The target is a gamma carbonic anhydrase family protein from Myxococcia. Its binding site spans a helix and neighboring loops.

Target sequence: MTSVILPYRGVLPTIDASAFVAPNTSLIGDIRVGAESSVWFGSTLRGDVQPILIGARTSIQDNSVIHATDGWTPTVVGDDCVVGHRVILHGCSIGNRVLVGMGAIVMDGVEVGDDVLIGAGAILTPRTKVPSGTMVLGAPGKVKRELSTEERVSILAGAQHYVAKTREYREILTSA

Starting design, a 77-residue minibinder: GERERRRREREEDERQFRRNAKSFADTMALLMKLFKKTKSPKVKKEIIEIAKSRIEWFLRVVKRFEENEAKYEKEDQ

A model of the two together, with the target as the first chain:
Amino acid sequence: MTSVILPYRGVLPTIDASAFVAPNTSLIGDIRVGAESSVWFGSTLRGDVQPILIGARTSIQDNSVIHATDGWTPTVVGDDCVVGHRVILHGCSIGNRVLVGMGAIVMDGVEVGDDVLIGAGAILTPRTKVPSGTMVLGAPGKVKRELSTEERVSILAGAQHYVAKTREYREILTSA
Amino acid sequence: GERERRRREREEDERQFRRNAKSFADTMALLMKLFKKTKSPKVKKEIIEIAKSRIEWFLRVVKRFEENEAKYEKEDQ
């Protein structure tokens, strides 16, 4: 079981040496993955029509899909984010310290600030703007309230947890 | 050729170090702000643990940069 890492029109993904890319993943084209970030089992990142930029210490959890629409915007995810299981990010901009709840869909032109919690299963429709420091729930996604200090710290702690988990899985996959 | 390749690599390493240093500084400033804002001893303790982990990470960043600089100096001799 191996990851599929392919160029598209001569552009190969750039993956920081400290990042973790799990087996059974597909990364194609113009992708940048920052330091201590991770792409977990079954995920597909396809940078064939717009760049995909993933910051540092950000985890893309199992079976998530990242793409974009030709002629629109790149998909950008900042630092210290946790992108939950089975998430779809499609042509959106996401800041730092954002938790994208499992099963959420974030569509083209969506702009998400820093320190945001996107609820599980939320659907952020095209061009939605989410202010920094807020919680978004539902389909269609609506801002519900500001995050508490505890919630902001928890998002950052979650990102840190997956940085540690990355190191653990590197050991598991290299052990005889 | 190889001279230009090494120059580009060294320049890329320096840019990465600057990005990491800025990220570290920004995170520490954020943690201080949150520490001052919360009245919860539990949340304060969590902030300290995050700060410790970021310090350990940045020490690795510094060590890597030092190792790369030493490597480039040897190759230039």

The target helix runs through Val153, Leu156 and Gln160, while the loops carry Glu36, Arg57, Asp79 and Asp80. Two binder helices face this surface. Each round makes swaps in the current lead, the best binder so far. However plausible they seem, all structures and binding outcomes here are computed, not measured.

Round 1. Binder Ser23 hydrogen-bonds to target Arg57, Ile50 rests against target Leu156 and Ala157, and Val62 makes no lasting contact. Are Ser23Thr, Ile50Val and Val62Ile likely to hurt the interaction?

Prediction: No, it probably stays about the same, and the starting design remains the lead. Thr23 only grazes Arg57, Val50 keeps the packing and adds a backbone hydrogen bond to target Gln160, and Ile62 stays uninvolved. Gains and losses may cancel.

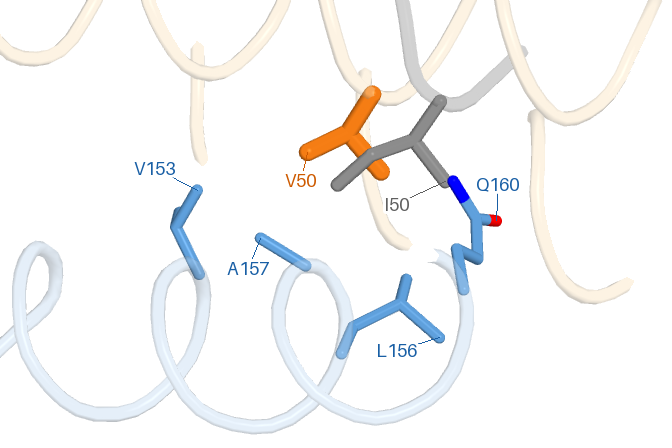
Ile50Val beside target Val153, Leu156, Ala157 and Gln160, with the old side chain gray, the new orange and target residues blue. These views use one predicted model apiece and draw its polar contacts as dashes; the description keeps to bonds found in a majority of the models.

Round 2. Binder Leu31 grazes target Leu156, Ile47 leans on target Val153, and Arg60 forms a salt bridge with target Glu36. Could Leu31Met, Ile47Asp and Arg60Ala weaken the interaction?

Prediction: Yes, probably severely. No reliable bound arrangement emerges. Losing a salt bridge and placing a charge against nonpolar Val153 are both plausible causes.

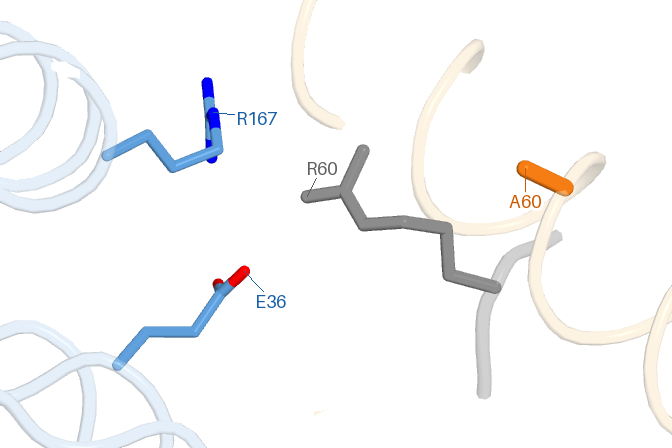
Arg60Ala overlaid on the earlier pose, near target Glu36 and Arg167.

Round 3. Binder Ile50 sits against target Leu156 and Ala157, and Ser53 against target Gln160. Can you tell whether Ile50Val and Ser53Val affect binding?

Prediction: They seem to: binding improves, and this becomes the current lead. Both valines keep those contacts, Val50 adds its backbone bond to Gln160, and binder Lys42 gains a salt bridge with target Glu150. Compact nonpolar groups may suit this helix. Ile50Val brings no net gain in round 1, which hints at Ser53Val, but neither swap is tested alone.

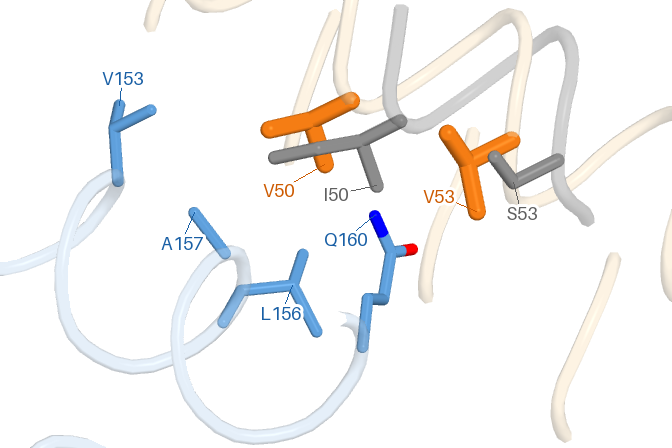
Ile50Val and Ser53Val beside target Leu156, Ala157 and Gln160.

Round 4. Binder Lys42 pairs with target Glu150, while Val50 and Val53 cover target Leu156, Ala157 and Gln160. Could Lys42Asn, Val50Tyr and Val53Asn give a tighter hold?

Prediction: No, a much looser one. The binder cannot be placed with confidence. Tyrosine may crowd the target helix, while the asparagines remove a charge and a nonpolar surface.

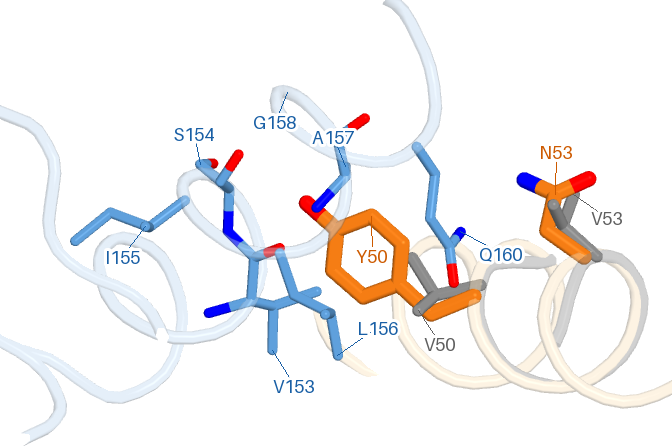
Val50Tyr and Val53Asn overlaid on the earlier pose, along target Leu156, Ala157 and Gln160.

Round 5. Binder Trp57 hydrogen-bonds to target Glu36 and lies against target Arg57. Binder Arg60 and Arg64 form salt bridges with target Glu36 and Asp16, respectively. Would Trp57Tyr, Arg60Phe and Arg64Lys hurt the interaction?

Prediction: Yes, they likely do. Tyr57 rests on Glu36, but Phe60 and Lys64 find no steady partner. The two lost salt bridges probably contribute.

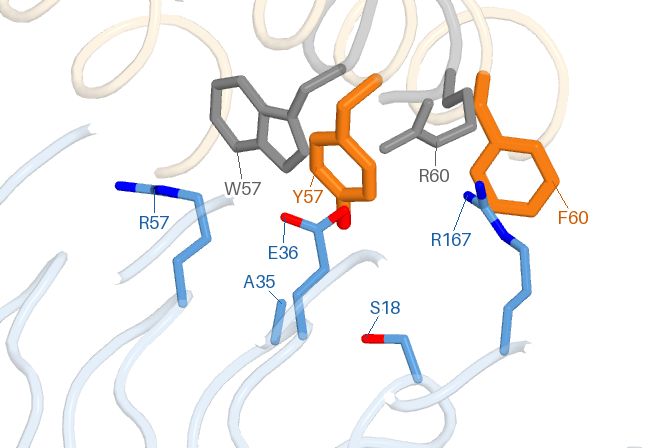
Trp57Tyr and Arg60Phe near target Glu36, Arg57 and Arg167.

Round 6. Binder Glu46 lies near target Glu150. Binder Arg54 bonds with target Asp80 and Gln160, close to target Arg57, and binder Trp57 contacts target Glu36 and Arg57. Could Glu46Lys, Arg54Gln and Trp57Ala weaken the interaction?

Prediction: Unlikely; they should strengthen it greatly, and all three join the current lead. Lys46 settles on target Val153, Gln54 hydrogen-bonds to Asp80 and Gln160, and Ala57 hardly reaches the target. Binder Ser23 gains a bond to target Asp79. Relief of two like-charge repulsions may explain the gain, though no swap is isolated.

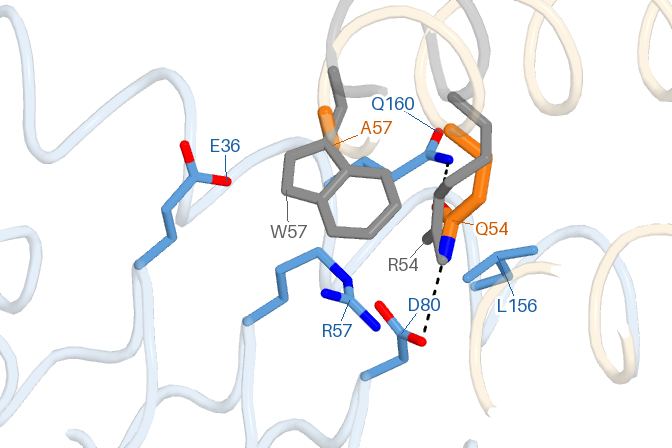
Arg54Gln and Trp57Ala near target Glu36, Arg57, Asp80 and Gln160.

Round 7. Binder Leu30 lies along target Arg97, and Gln54 bonds to target Asp80 and Gln160. Do Leu30Met and Gln54Glu affect binding?

Prediction: They seem to: binding weakens sharply. No trustworthy pose is found. Glutamate lacks glutamine's hydrogen-bond donor and may repel Asp80, although methionine could share the blame.

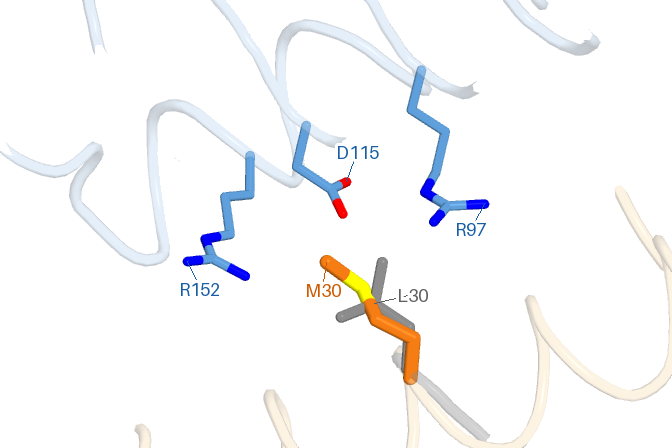
Leu30Met overlaid on the earlier pose, near target Arg97, Asp115 and Arg152.

Round 8. Binder Lys46, Val50 and Val53 line the target helix from Val153 to Gln160. Could Lys46Met, Val50Leu and Val53Ile tighten the hold?

Prediction: No, it becomes far looser. All three still touch the helix, but binder Gln54 loses both hydrogen bonds and position 50 loses its backbone bond. Larger side chains may push these polar partners out of alignment.

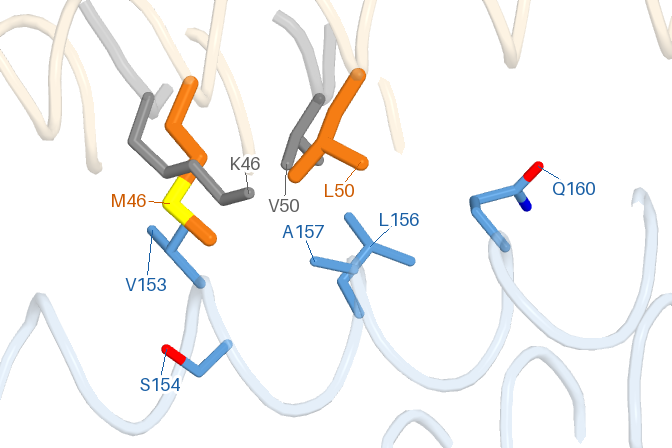
Val50Leu and Lys46Met beside target Val153, Leu156, Ala157 and Gln160.

Round 9. Binder Gln16 has no regular partner, Val53 meets target Gln160, and Arg64 pairs with target Asp16. Are Gln16Phe, Val53Asn and Arg64Ile likely to hurt the interaction?

Prediction: Yes, probably badly. Phe16 reaches target Arg32 and Asn53 hydrogen-bonds to Gln160, but Ile64 merely brushes target Ser18. Binder Ser23 and Lys46 also let go of target Arg57 and Val153. The new contacts apparently cannot offset these losses and the missing salt bridge.

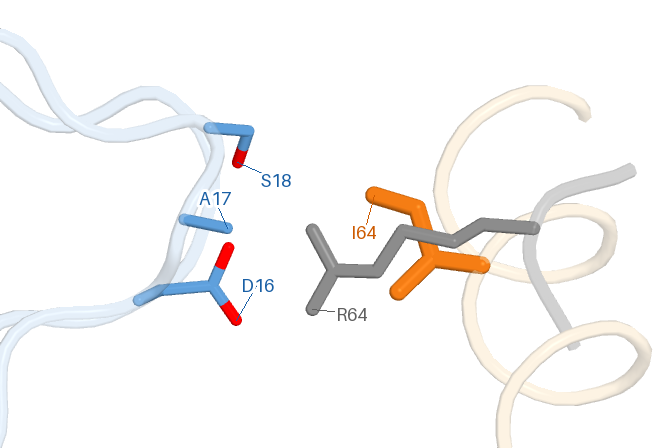
Arg64Ile near target Asp16, Ala17 and Ser18.

Round 10. Binder Ser23 bonds to target Arg57 and Asp79, while Leu30 and Ile47 rest on target Arg97 and Val153. Could Ser23Ala, Leu30Phe and Ile47Arg weaken the interaction?

Prediction: Yes, likely by a wide margin. The binder's placement becomes uncertain. Alanine has no hydroxyl to bond with, and the two larger residues may fit poorly, with arginine bringing charge to a nonpolar contact.

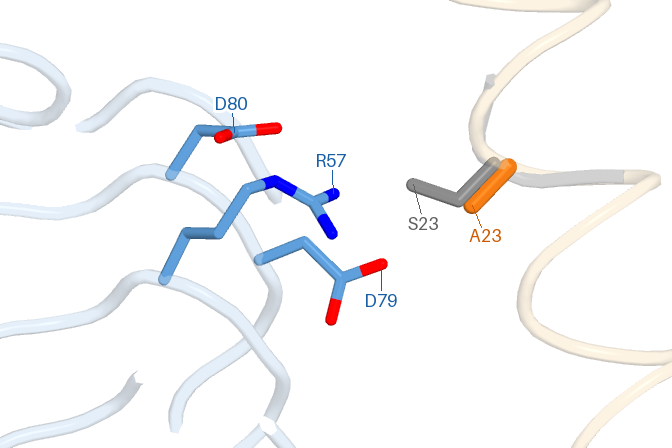
Ser23Ala overlaid on the earlier pose, near target Arg57, Asp79 and Asp80.

Round 11. Binder Leu34 presses on target Thr149 and Arg152, Lys37 skims that threonine, and Gln54 bonds to target Asp80 and Gln160. Can you tell whether Leu34Ala, Lys37Arg and Gln54Tyr affect binding?

Prediction: They appear to: binding falls steeply. Without a dependable complex the cause is unclear, but alanine may leave a gap, and tyrosine may be too large to reproduce glutamine's bonds.

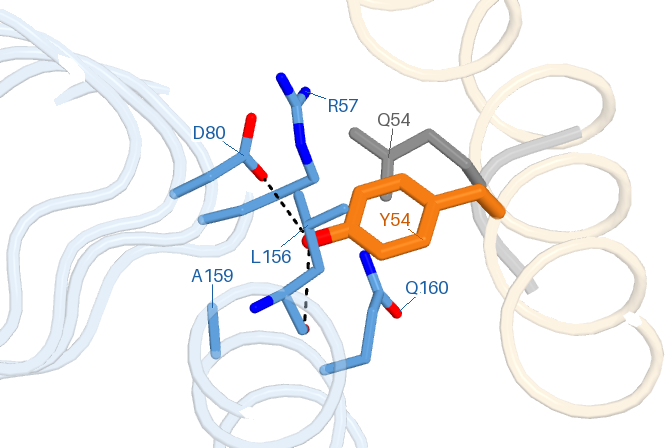
Gln54Tyr near target Arg57, Asp80 and Gln160.

Round 12. Binder Leu31 now rests on target Leu156, Leu34 on target Thr149 and Arg152, and Lys46 on target Val153. Could Leu31Phe, Leu34Phe and Lys46Met give a tighter hold?

Prediction: No, a far looser one. No convincing binding mode appears. Two rigid rings may not fit where the leucines meet the target helix.

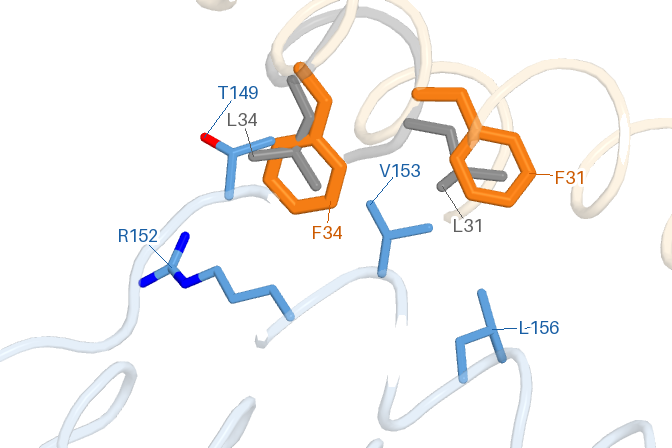
Leu34Phe and Leu31Phe beside target Thr149, Arg152, Val153 and Leu156.

Round 13. Binder Ser23 bonds to target Arg57 and Asp79, Phe58 has no stable contact, and Arg60 pairs with target Glu36. Would Ser23Asn, Phe58Trp and Arg60Gly hurt the interaction?

Prediction: Yes, they likely do. Asn23 hydrogen-bonds to target Asp79, Asp80 and Arg97, while Trp58 and Gly60 hold nothing steadily. The lost salt bridge and glycine's tendency to destabilize helices may outweigh the extra bonds.

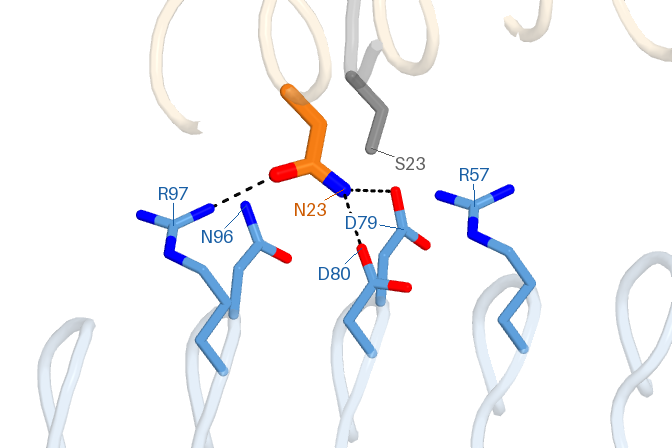
Ser23Asn among target Arg57, Asp79, Asp80, Asn96 and Arg97.

Round 14. Binder Leu34 sits on target Thr149 and Arg152, Lys37 brushes target Thr149, and Val43 skims target Thr149 and Glu150. Could Leu34Arg, Lys37Arg and Val43Thr weaken the interaction?

Prediction: Yes, probably drastically. The modelled complex is too uncertain to show contacts. Arg34 would put positive charge beside Arg152, possibly trading packing for repulsion.

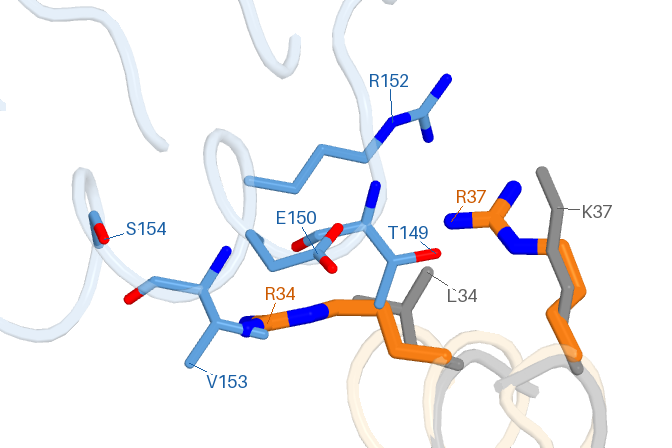
Leu34Arg and Lys37Arg overlaid on the earlier pose, near target Thr149, Glu150 and Arg152.

Round 15. Binder Val53 touches target Gln160, and Arg60 pairs with target Glu36 while lying near target Arg167. Do Val53Leu and Arg60His affect binding?

Prediction: They seem to: binding weakens greatly. Leu53 still meets Gln160, and His60 leans on Arg167 without the salt bridge. Binder Val50 and Gln54 lose their bonds to target Gln160 and Asp80, respectively. As in round 8, added bulk may disturb neighboring bonds.

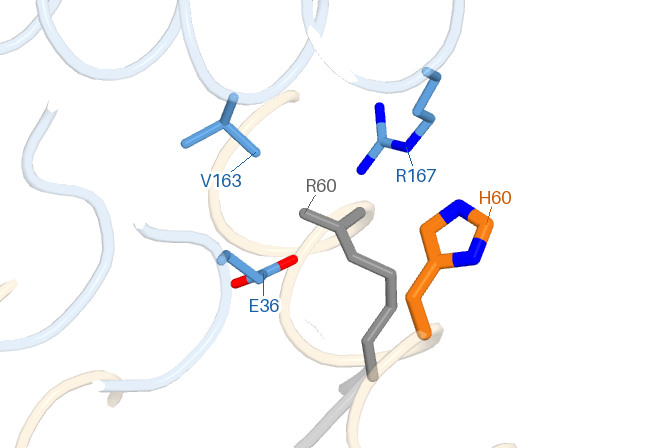
Arg60His near target Glu36, Val163 and Arg167.

Round 16. Binder Asn20 lightly touches target Ala35, Ala56 and Arg57, Ser23 bonds to target Arg57 and Asp79, and Lys39, in a binder loop, has no steady partner. Could Asn20Leu, Ser23Thr and Lys39Ser tighten the hold?

Prediction: Yes, the hold tightens, making this the current lead. Thr23 gives up the Arg57 bond but both bonds to and nestles against Asp79. Leu20 only grazes the target, and Ser39 stays free. A closer fit at Asp79 or leucine's preference for helices may help, but Ser23Thr also appears in the neutral round 1, so contacts do not fully explain the gain.

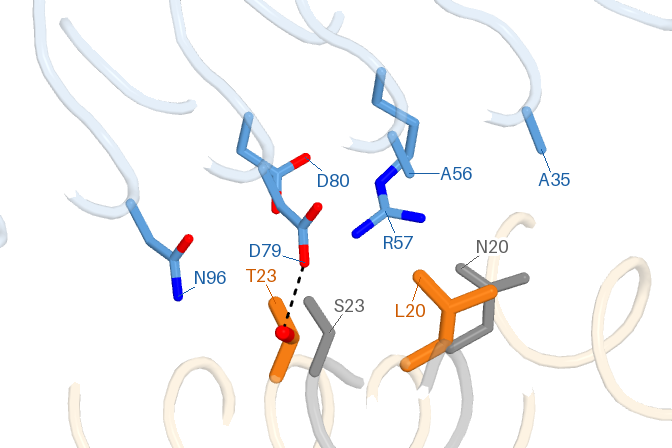
Ser23Thr and Asn20Leu near target Ala56, Arg57 and Asp79.

This lead is the best design overall, predicted to bind far better than the start. It carries Asn20Leu, Ser23Thr, Lys39Ser, Glu46Lys, Ile50Val, Ser53Val, Arg54Gln and Trp57Ala.

Final sequence: GERERRRREREEDERQFRRLAKTFADTMALLMKLFKKTSSPKVKKKIIEVAKVQIEAFLRVVKRFEENEAKYEKEDQ

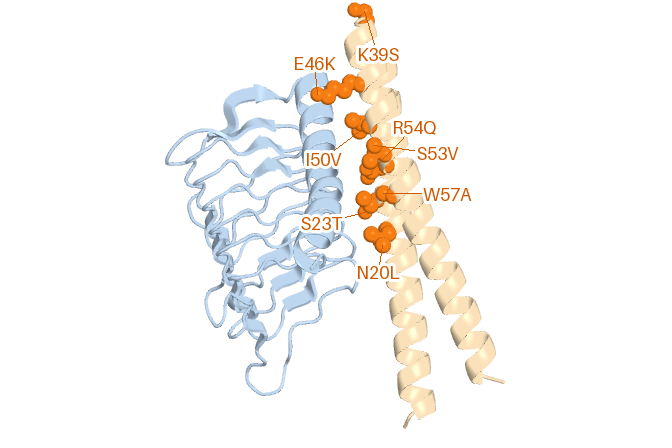
The final complex, with the target pale blue, the binder pale orange and side chains changed from the start as orange spheres.

Along the target helix, the predictions favor modest aliphatic side chains: binder Leu31, Leu34 and Ile47, with compact valines at 50 and 53. Binder Leu30 covers target Arg97, and Lys46 rests on target Val153 without repelling target Glu150. Toward the loops, they favor neutral hydrogen bonders, with binder Thr23 at target Asp79 and Gln54 linking target Asp80 and Gln160. Binder Arg19, Arg60 and Arg64 supply salt bridges to target Asp79, Glu36 and Asp16, and alanine suffices at binder position 57.

Because the swaps come in groups, individual warnings are inferences. Still, the predictions favor binders that avoid charge at 34, 47 and 54, add no bulk at 30, 31, 34, 50 or 53, and keep the arginines at 60 and 64.